# Reading an antibody Fv interface with bacterial ferredoxin III

The starting design was an antibody Fv modelled against bacterial ferredoxin III, with its heavy-chain loops spanning a cysteine-rich segment and an acidic loop, and its light chain resting against a neighbouring helix. All structures and changes in binding described here were computed, and none was measured at the bench.

Target sequence, possibly one domain of the protein: MNKIVSYTRAGKPWAPRFIESIDIEKCLGCGRCYKVCGREVLELIEKPFEEEEDEFGDDMGNKVMSIVNRENCIGCEACAKACTRKCHVHIEL

Starting Fv: VH: QVQLVESGGGVVQPGRSLRLSCAASGFTFSRKMMHWVRQAPGKGLEWVAVIGVKSSNNYSVDSVKGRFTISRDNSKNTLFLQMNSLRAEDTAVYYCAKLIWGFGSKKKSAVWGQGTTVTVSS VL: QSVLTQPPSVSAAPGQKVTISCSGSSSIMGLFEVSWYQQLPGTAPKLLIYDDNKRASGIPDRFSGSKSGTSTTLGITGLQTGDEADYYCGTDGAFEPGIVFGGGTKLTVL

Here is the predicted structure of the unmutated complex.
């Protein structure tokens, strides 16, 4: 039942805050949070209505960020800091 | 034939308003994020705003926040830019565009309209 | 001022090769891919290169792109008089949604 604690290089403790949810209604699909995370926690996905490439030969439609591997999250909150839309919710475990 | 056609530009005095329109054809407009980009005379390109498939999901550059509103009417395949409290520095050619945004696609494309000119002067 | 730096102009003779540089901070160029746009006089921009080095549909292979660290380069070989245009690099901004463009480079074919 103890809270998870991490440590800085100097041994100072801190409480990681792990990704809980992403508000897809605010998400613009820019990918900044994915680029800063790097731990395969997140993935850009199509909203349910877009399933195929369009007449341009790309899928630059209405994408949103999704949590696909929440177990890979280390609780650093870098994704939230990269998001000016404030889409990310983090919690202590 | 994919096409974007802007309209609604003109000459106005500072403090006035204009509404730009962009008519889209030849692609599924309702499923694409859309952008406005402007270019002041003799200057480079400046990104202004983006809108998702819903008008409520949008973002604009700080210099126009609170003055410009990007919106869309998917039933008419039309993108809009409502420009209020116009300033001399808003003088530019305004382009409607479908741009590269995000990542994950193998092949990417961009489409630009030919632009509409807004001149703000006394 | 642009956070992406391009030379204001370059020139070369027809048939020659020219390169156009675009440099920025590691917080921009180290995270995000670069696109290149051509703007012919009096016209809208056109996409040339995306994802640093991939040609857009219909763009001839004499246009190429490369990226090294915080610098990218557009290369144009076999210059034609019709290549005379302004060229812009563009990439995602570091801290906010949006596209950041370089200041542009005017190519003159002499």
């Amino acid at each position: 039942m103890n809270k998870i604690v991490s440590y800085t290089r100097a041994g100072k403790p801190w409480a990681p805050r792990f990704i809980e949810s992403i508000d897809i209604e605010k998400c613009l699909g820019c990918g900044r949070c994915y680029k800063v995370c790097g731990r395969e926690v997140l993935e850009l996905i199509e909203k349910p209505f877009e399933e195929e490439e369009d007449e341009f030969g790309d899928d630059m439609g209405n994408k949103v960020m999704s949590i696909v591997n929440r177990e890979n999250c280390i609780g650093c909150e870098a994704c939230a800091k990269a998001c000016t839309r404030k889409c990310h919710v983090h919690i202590e475990l | 034939q994919v096409q974007l056609v802007e309209s609604g530009g003109g000459v106005v005095q500072p403090g006035r308003s204009l509404r730009l329109s962009c008519a889209a054809s030849g692609f599924t407009f309702s499923r694409k994020m859309m952008h406005w980009v402007r270019q002041a005379p003799g200057k480079g390109l400046e990104w202004v705003a983006v809108i998702g498939v819903k008008s409520s999901n949008n973002y604009s550059v700080d210099s126009v926040k609170g003055r410009f509103t990007i919106s869309r009417d998917n039933s008419k395949n039309t993108l809009f830019l409502q420009m209020n409290s116009l300033r001399a520095e808003d003088t530019a050619v305004y382009y409607c565009a479908k741009l590269i945004w995000g990542f994950g696609s193998k092949k990417k494309s961009a489409v630009w309209g030919q632009g509409t000119t807004v001149t703000v002067s006394s | 001022q642009s956070v992406l730096t391009q030379p204001p102009s370059v020139s070369a003779a027809p048939g020659q090769k020219v390169t156009i540089s675009c440099s920025g901070s590691s917080s921009i160029m180290g995270l995000f891919e670069v696109s290149w746009y051509q703007q012919l006089p009096g016209t809208a921009p056109k996409l040339l290169i995306y994802d640093d080095n991939k040609r857009a549909s219909g763009i001839p292979d004499r246009f190429s792109g490369s990226k090294s660290g915080t610098s990218t380069t557009l290369g144009i070989t076999g210059l034609q008089t019709g290549d005379e245009a302004d060229y812009y690099c563009g990439t995602d901004g570091a801290f906010e949604p949006g596209i950041v463009f370089g200041g542009g480079t005017k190519l003159t074919v002499l």

Binder residues carry H: or L: for the heavy or light chain, and unprefixed residues belong to the target. Numbering is sequential along each chain and follows no antibody scheme.

In the starting model, CDR-H3 placed H:Trp101 against Leu28 and Cys30, and H:Phe103 against Gly31, Tyr34, Lys35 and Leu44. On the acidic loop, H:Lys32 and H:Lys98 formed salt bridges with Asp54 and Asp58, while several heavy-chain residues gathered around Phe56. Each variant was made from the best design so far, the incumbent, and compared with it.

## 1. H:p.Trp101Ile

The CDR-H3 mutation H:p.Trp101Ile gave a far poorer predicted binder. Tryptophan had packed against Leu28 and Cys30 and hydrogen bonded to the Leu28 backbone. Isoleucine is hydrophobic but has neither a flat ring nor a side-chain donor, which may explain the loss. The variant could not be placed reliably on the target.

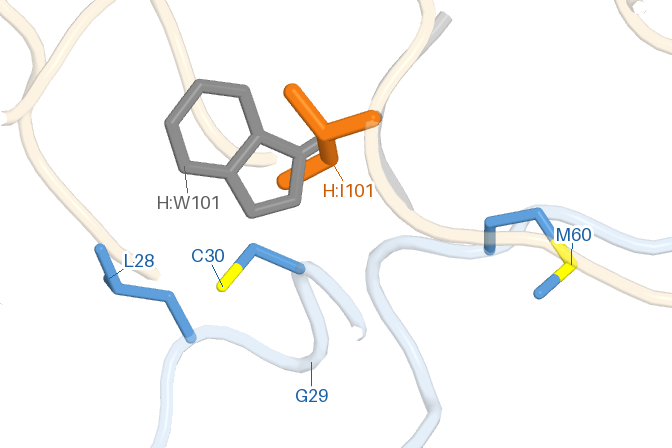
H:p.Trp101Ile, with the old side chain in gray, the new one in orange, and target Leu28, Gly29, Cys30 and Met60 in blue. In every panel, a dashed line is a polar contact in that particular model; only those that persist from model to model count as bonds in the text.

## 2. L:p.Phe95Trp

With L:p.Phe95Trp in CDR-L3, predicted binding was essentially unchanged. Phenylalanine had only grazed Arg32 and Thr84, whereas the larger indole packed against Arg32. Elsewhere, H:Tyr59 lost its contact with Leu28, and the hydrogen bonds from H:Phe103 to Lys63 and from H:Ser105 to the Asp59 backbone disappeared. Gains and losses may have cancelled, and the mutation was not kept.

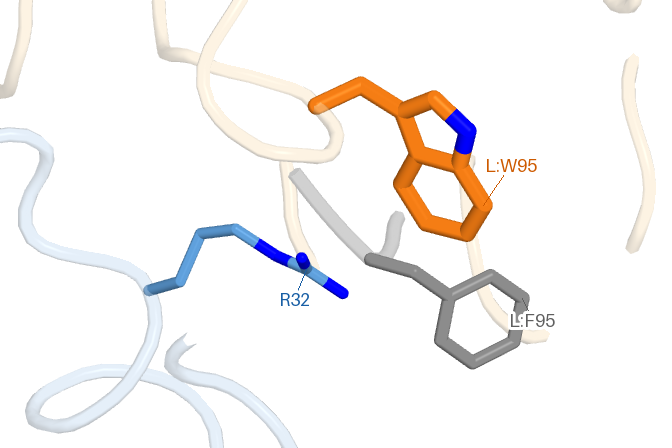
L:p.Phe95Trp beside target Arg32, with the old binder superposed on the new pose.

## 3. H:p.Trp101Thr

Back in CDR-H3, H:p.Trp101Thr was predicted to impair binding severely, and no dependable pose emerged. Threonine can donate a hydrogen bond, but it was probably too short to reach the Leu28 backbone or cover Cys30 as the indole had.

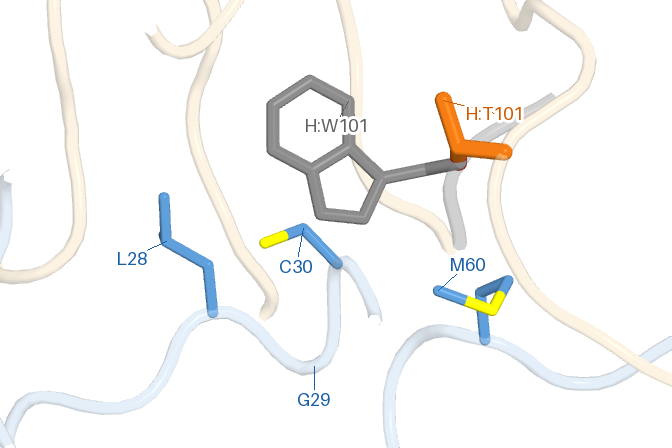
H:p.Trp101Thr with target Leu28, Gly29, Cys30 and Met60.

## 4. L:p.Phe32Gly

L:p.Phe32Gly, in CDR-L1, reduced predicted binding. The phenyl ring had lain against Arg32 and Lys35 on the target helix, whose long side chains offer an aromatic group a useful packing surface. Glycine removed the ring and may also have loosened the loop, although the variant's placement was too uncertain to tell.

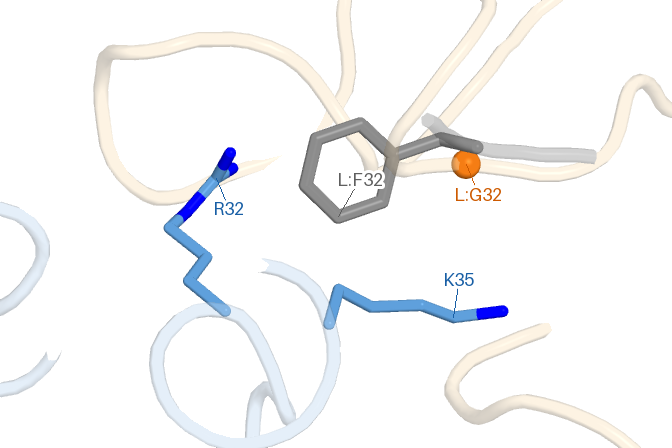
L:p.Phe32Gly near target Arg32 and Lys35, with the variant superposed on the earlier design's pose.

## 5. H:p.Ser105Lys

H:p.Ser105Lys, in CDR-H3, was predicted to destabilize the complex. Serine had hydrogen bonded to both the backbone and the side chain of Asp59. A positive charge looks attractive beside an acidic loop, but lysine probably could not reproduce that short-range geometry. The model did not settle on a pose.

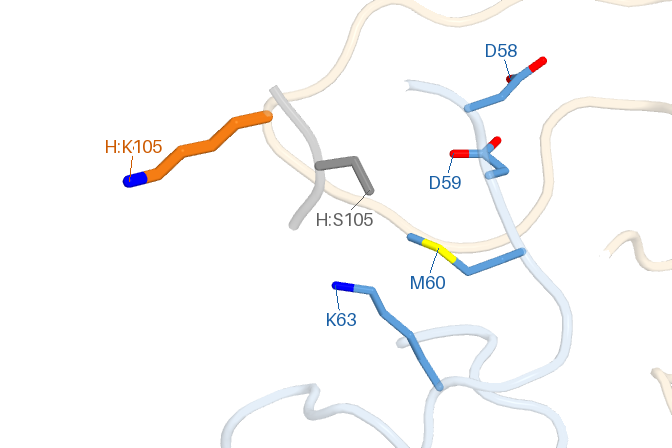
H:p.Ser105Lys with target Asp58, Asp59, Met60 and Lys63.

## 6. H:p.Phe27Tyr

Adding a hydroxyl in CDR-H1 through H:p.Phe27Tyr left predicted binding about the same. Tyrosine preserved the packing on Phe56 but not on Glu55, and H:Ser105 lost its bond to the Asp59 backbone. Either ring seemed adequate beside Phe56, and the incumbent stayed.

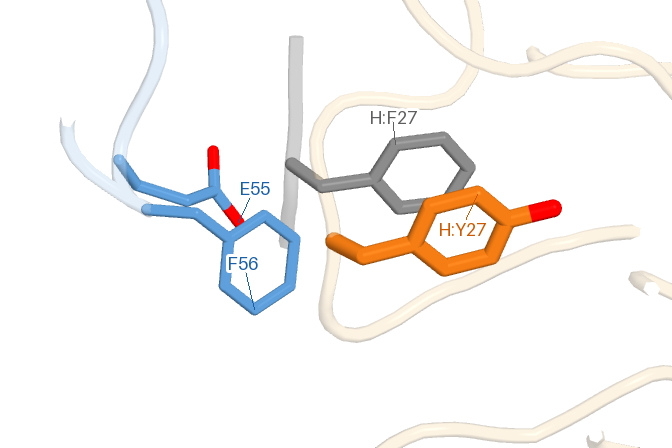
H:p.Phe27Tyr beside target Glu55 and Phe56.

## 7. H:p.Gly26Tyr

The modelled interface was no better or worse after H:p.Gly26Tyr, also in CDR-H1. Glycine and tyrosine alike only brushed Glu55, and the bond from H:Ser105 to the Asp59 backbone was again absent. The added ring apparently found little to engage at this edge of the site.

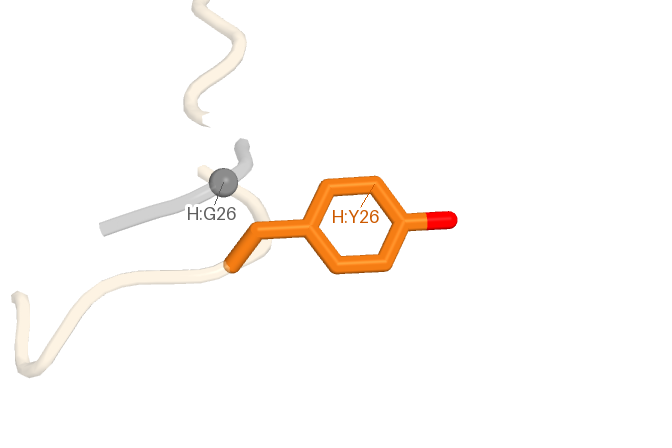
H:p.Gly26Tyr, with no target residue near enough to be drawn.

## 8. H:p.Trp101Asp

With H:p.Trp101Asp, the modelled interface deteriorated sharply, leaving no trustworthy pose. Aspartate could supply neither the indole's donor to the Leu28 backbone nor its broad nonpolar face. A negative charge near the target's acidic loop may have added a further penalty.

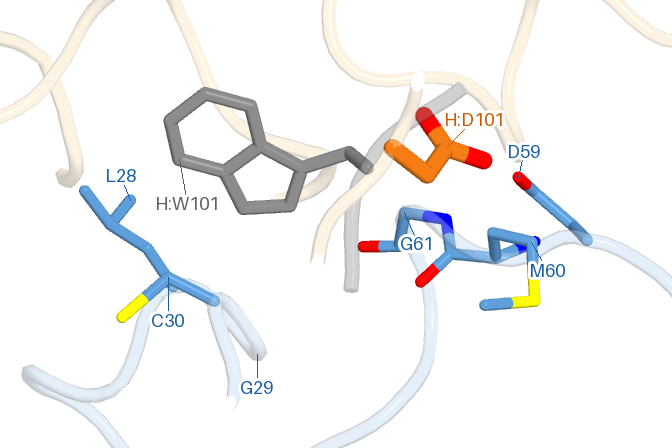
H:p.Trp101Asp with target Leu28 to Cys30 and Asp59 to Gly61.

## 9. H:p.Arg31Leu

Predicted binding was about unchanged by H:p.Arg31Leu in CDR-H1. Arginine had packed against Glu50 without forming a salt bridge. Leucine made only glancing contact with Glu52, Met60, Gly61 and Asn62, and H:Ser105 lost its bond to the Asp59 backbone. Arginine's charge thus seemed to contribute little, but leucine offered no advantage and was not kept.

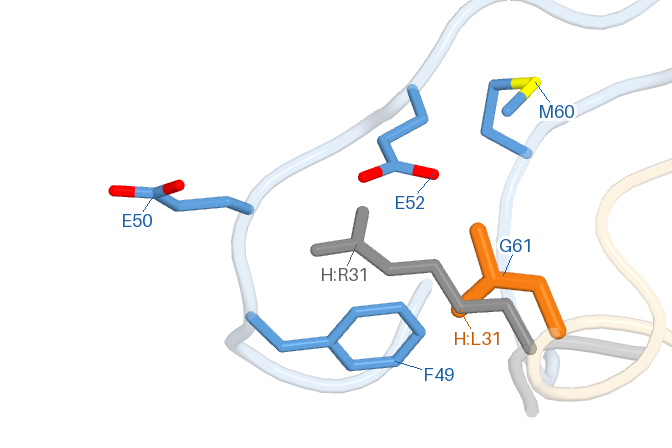
H:p.Arg31Leu among target Phe49, Glu50, Glu52, Met60 and Gly61.

## 10. H:p.Trp101His

H:p.Trp101His produced a much poorer predicted binder. Histidine is aromatic and can donate a hydrogen bond, yet the variant could not be positioned with confidence. Its smaller, more polar ring presumably could not both reach the Leu28 backbone and cover Leu28 and Cys30.

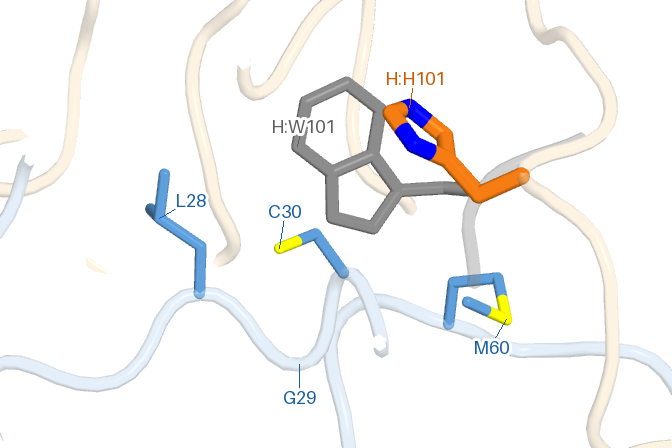
H:p.Trp101His with target Leu28, Gly29, Cys30 and Met60.

## 11. H:p.Arg31Asn

H:p.Arg31Asn, in CDR-H1, improved predicted binding, and this variant became the incumbent. Arginine's packing on Glu50 gave way to packing and a hydrogen bond with Glu51. The H:Thr28 backbone gained a hydrogen bond to Asp54, H:Lys98 gained a salt bridge with Asp59, and H:Ser105 switched its backbone partner from Asp59 to Asp58.

Since leucine had been neutral, removing arginine was unlikely to be the whole explanation. More plausibly, the short amide supplied a well-placed donor and helped the acidic loop settle against the heavy chain.

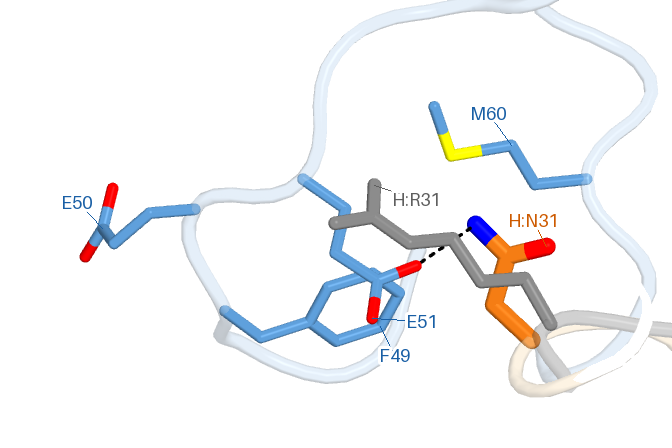
H:p.Arg31Asn among target Phe49, Glu50, Glu51 and Met60.

## 12. H:p.Thr28Asn

On the new incumbent, the CDR-H1 mutation H:p.Thr28Asn made no appreciable difference to predicted binding. Both residues bonded to Asp54 through their own backbone, which probably explains why the side chain mattered little. Packing of H:Val2 on Phe56 and H:Met33 on Asn62 was lost without evident cost. Threonine stayed.

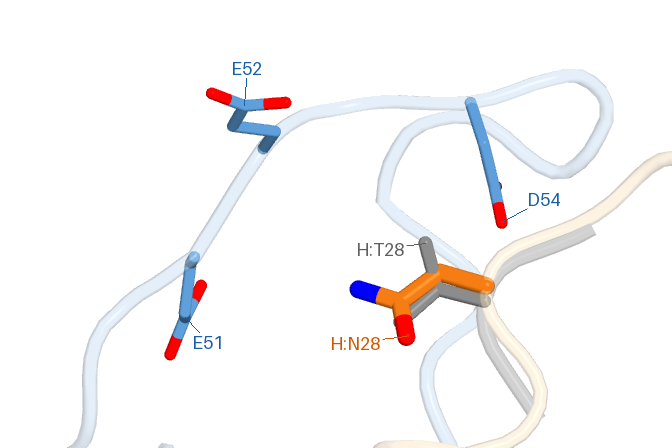
H:p.Thr28Asn near target Glu51, Glu52 and Asp54.

## 13. H:p.Trp101Asn

H:p.Trp101Asn was predicted to destabilize the complex greatly. In this incumbent, tryptophan still bonded to the Leu28 backbone and packed against Cys30. The asparagine variant had no reliable binding mode, suggesting again that a donor was insufficient without the indole's reach and surface.

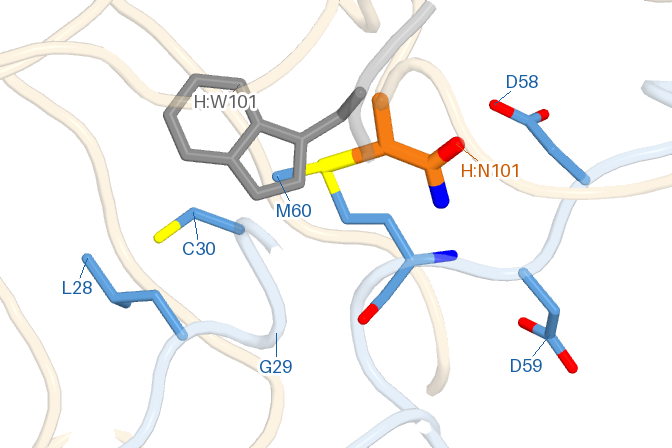
H:p.Trp101Asn with target Leu28 to Cys30 and Asp58 to Met60.

## 14. H:p.Ser105Arg

Predicted binding was reduced by H:p.Ser105Arg in CDR-H3. By then, serine sat against Asp58 and Asp59 and hydrogen bonded to the Asp58 backbone and to Lys63. Arginine's contacts could not be established. As with lysine, excess length was a plausible cause, perhaps compounded by repulsion from Lys63.

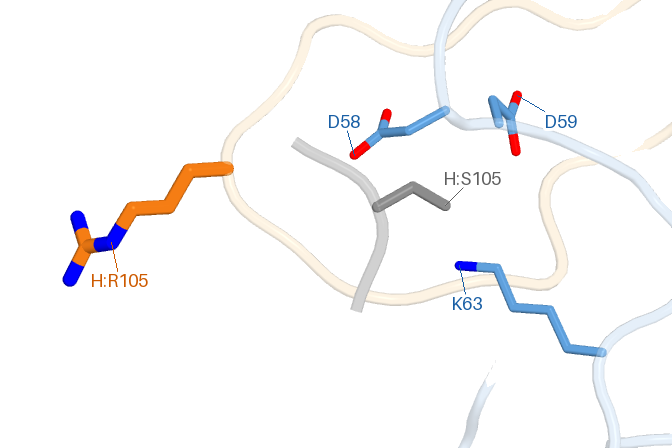
H:p.Ser105Arg near target Asp58, Asp59 and Lys63, with the variant superposed on the earlier design's pose.

## 15. H:p.Met33His

The CDR-H1 mutation H:p.Met33His gave a better predicted binder and was carried forward alongside H:p.Arg31Asn. Histidine kept methionine's packing on Leu28 and Gly61 but gave up Asn62. Nearby, H:Val53 shifted from Asn62 to Gly61, H:Tyr59 shifted from Leu28 to Thr84, and H:Asn57 gained a hydrogen bond to the Lys26 backbone. The H:Phe103 backbone lost its bond to Lys63.

A compact polar ring may suit this backbone-lined surface better than a flexible thioether, though histidine's own contacts did not explain the gain.

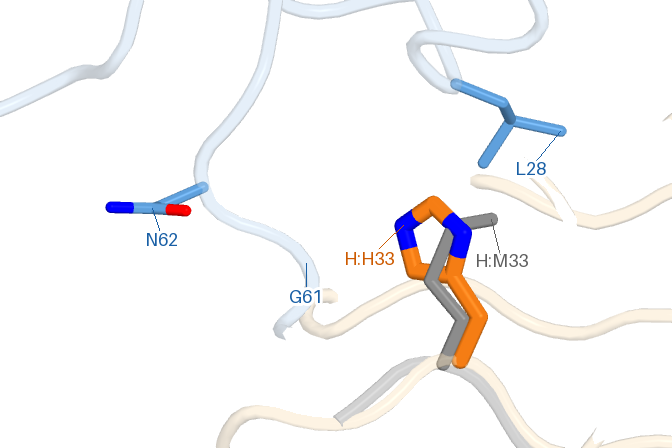
H:p.Met33His with target Leu28, Gly61 and Asn62.

## 16. H:p.Asn57Lys

In CDR-H2, H:p.Asn57Lys was predicted to impair binding. Asparagine had hydrogen bonded to Arg85 and the backbones of Glu25 and Lys26, while packing against Lys26 and Leu28. Lysine instead bonded to the backbones of Ile24 and Cys27 and lay against Glu25, with its charge close to Lys47.

Contacts appeared from H:Ser56 to Arg85, L:Gly93 to Arg32 and L:Pro97 to Thr84, but Leu28 lost its packing with H:His33 and its hydrogen bond from H:Trp101. Those losses and the like-charge repulsion probably outweighed the gains.

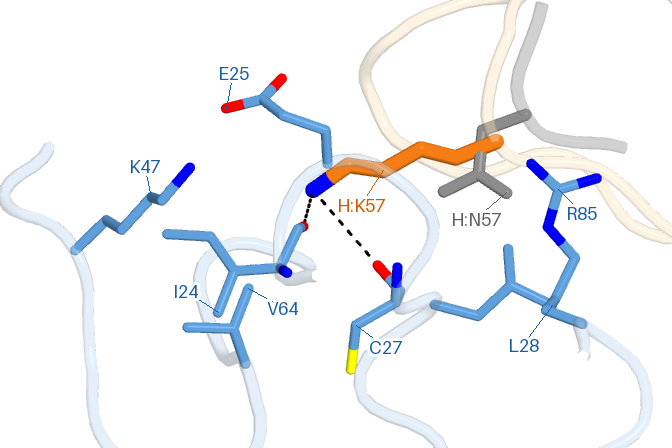
H:p.Asn57Lys among target Ile24, Glu25, Cys27, Leu28, Lys47 and Arg85.

## 17. H:p.Gly104Gln

After H:p.Gly104Gln in CDR-H3, the modelled interface deteriorated badly. Glycine had scarcely met Leu44 and Lys63, and the variant yielded no credible pose, so contacts alone did not account for the result. There may have been no room for glutamine, or the loop may have needed glycine's backbone freedom to position H:Phe103 and H:Ser105.

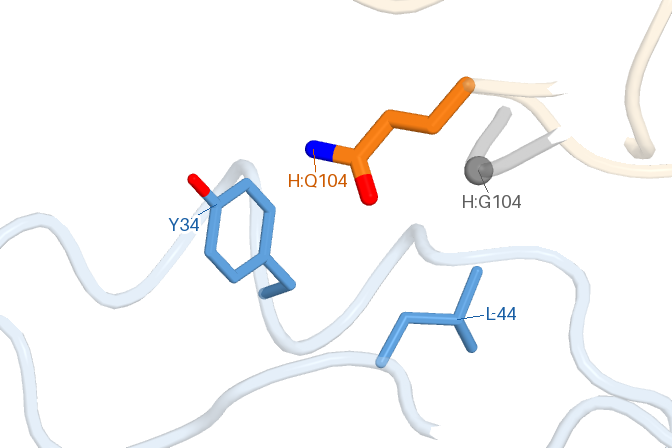
H:p.Gly104Gln beside target Tyr34 and Leu44.

## 18. L:p.Asp92Leu

L:p.Asp92Leu, in CDR-L3, greatly improved predicted binding and was kept. Aspartate had made no consistent target contact, and leucine only skimmed Cys30. The larger changes were elsewhere: L:Phe32 gained packing on Cys30 and Gly31, and L:Phe95 on Lys81. The hydrogen bond from H:Ser105 to Lys63 and the salt bridge from L:Glu33 to Lys35 were lost.

The benefit was therefore probably indirect. Replacing a carboxylate that is costly to bury with a hydrophobic side chain may have let the light-chain aromatics sit closer to the target.

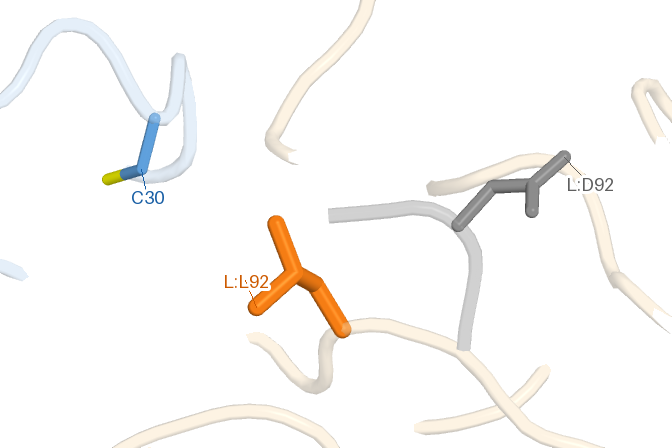
L:p.Asp92Leu near target Cys30, with the old binder superposed on the new pose.

## The resulting design and what the target favors

The best design overall was H:p.Arg31Asn + H:p.Met33His + L:p.Asp92Leu. It was a far better predicted binder than the start, with a confidently modelled interface.

Final Fv: VH: QVQLVESGGGVVQPGRSLRLSCAASGFTFSNKHMHWVRQAPGKGLEWVAVIGVKSSNNYSVDSVKGRFTISRDNSKNTLFLQMNSLRAEDTAVYYCAKLIWGFGSKKKSAVWGQGTTVTVSS VL: QSVLTQPPSVSAAPGQKVTISCSGSSSIMGLFEVSWYQQLPGTAPKLLIYDDNKRASGIPDRFSGSKSGTSTTLGITGLQTGDEADYYCGTLGAFEPGIVFGGGTKLTVL

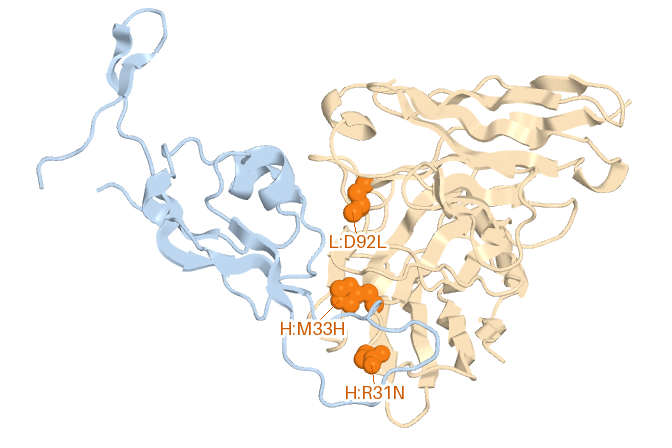
The whole final complex, with the target in pale blue, the binder in pale orange and the side chains that differ from the start as orange spheres.

At the cysteine-rich segment, the predictions favored H:Trp101 covering Leu28 and Cys30 and bonding to the Leu28 backbone, as none of the replacements tried came close. They also favored compact polar neighbours, H:His33 and H:Asn57, both hydrogen bonded to target backbone in the final model. On the light chain, they preferred aromatic L:Phe32 against the helix and hydrophobic L:Leu92 near Cys30. H:Phe103 remained packed against that helix, though it was never varied.

Along the acidic loop, the predictions favored short hydrogen-bonding side chains: H:Asn31 for Glu51 and H:Ser105 for the Asp58 backbone. H:Lys32 and H:Lys98 supplied salt bridges, and either phenylalanine or tyrosine at H:27 suited Phe56.

The models argued against shrinking H:Trp101, stripping the ring from L:Phe32, adding bulk at H:Gly104 or leaving aspartate at L:92. They also disfavored long positive side chains at H:57 and H:105, where local fit appeared to matter more than the acidic residues nearby.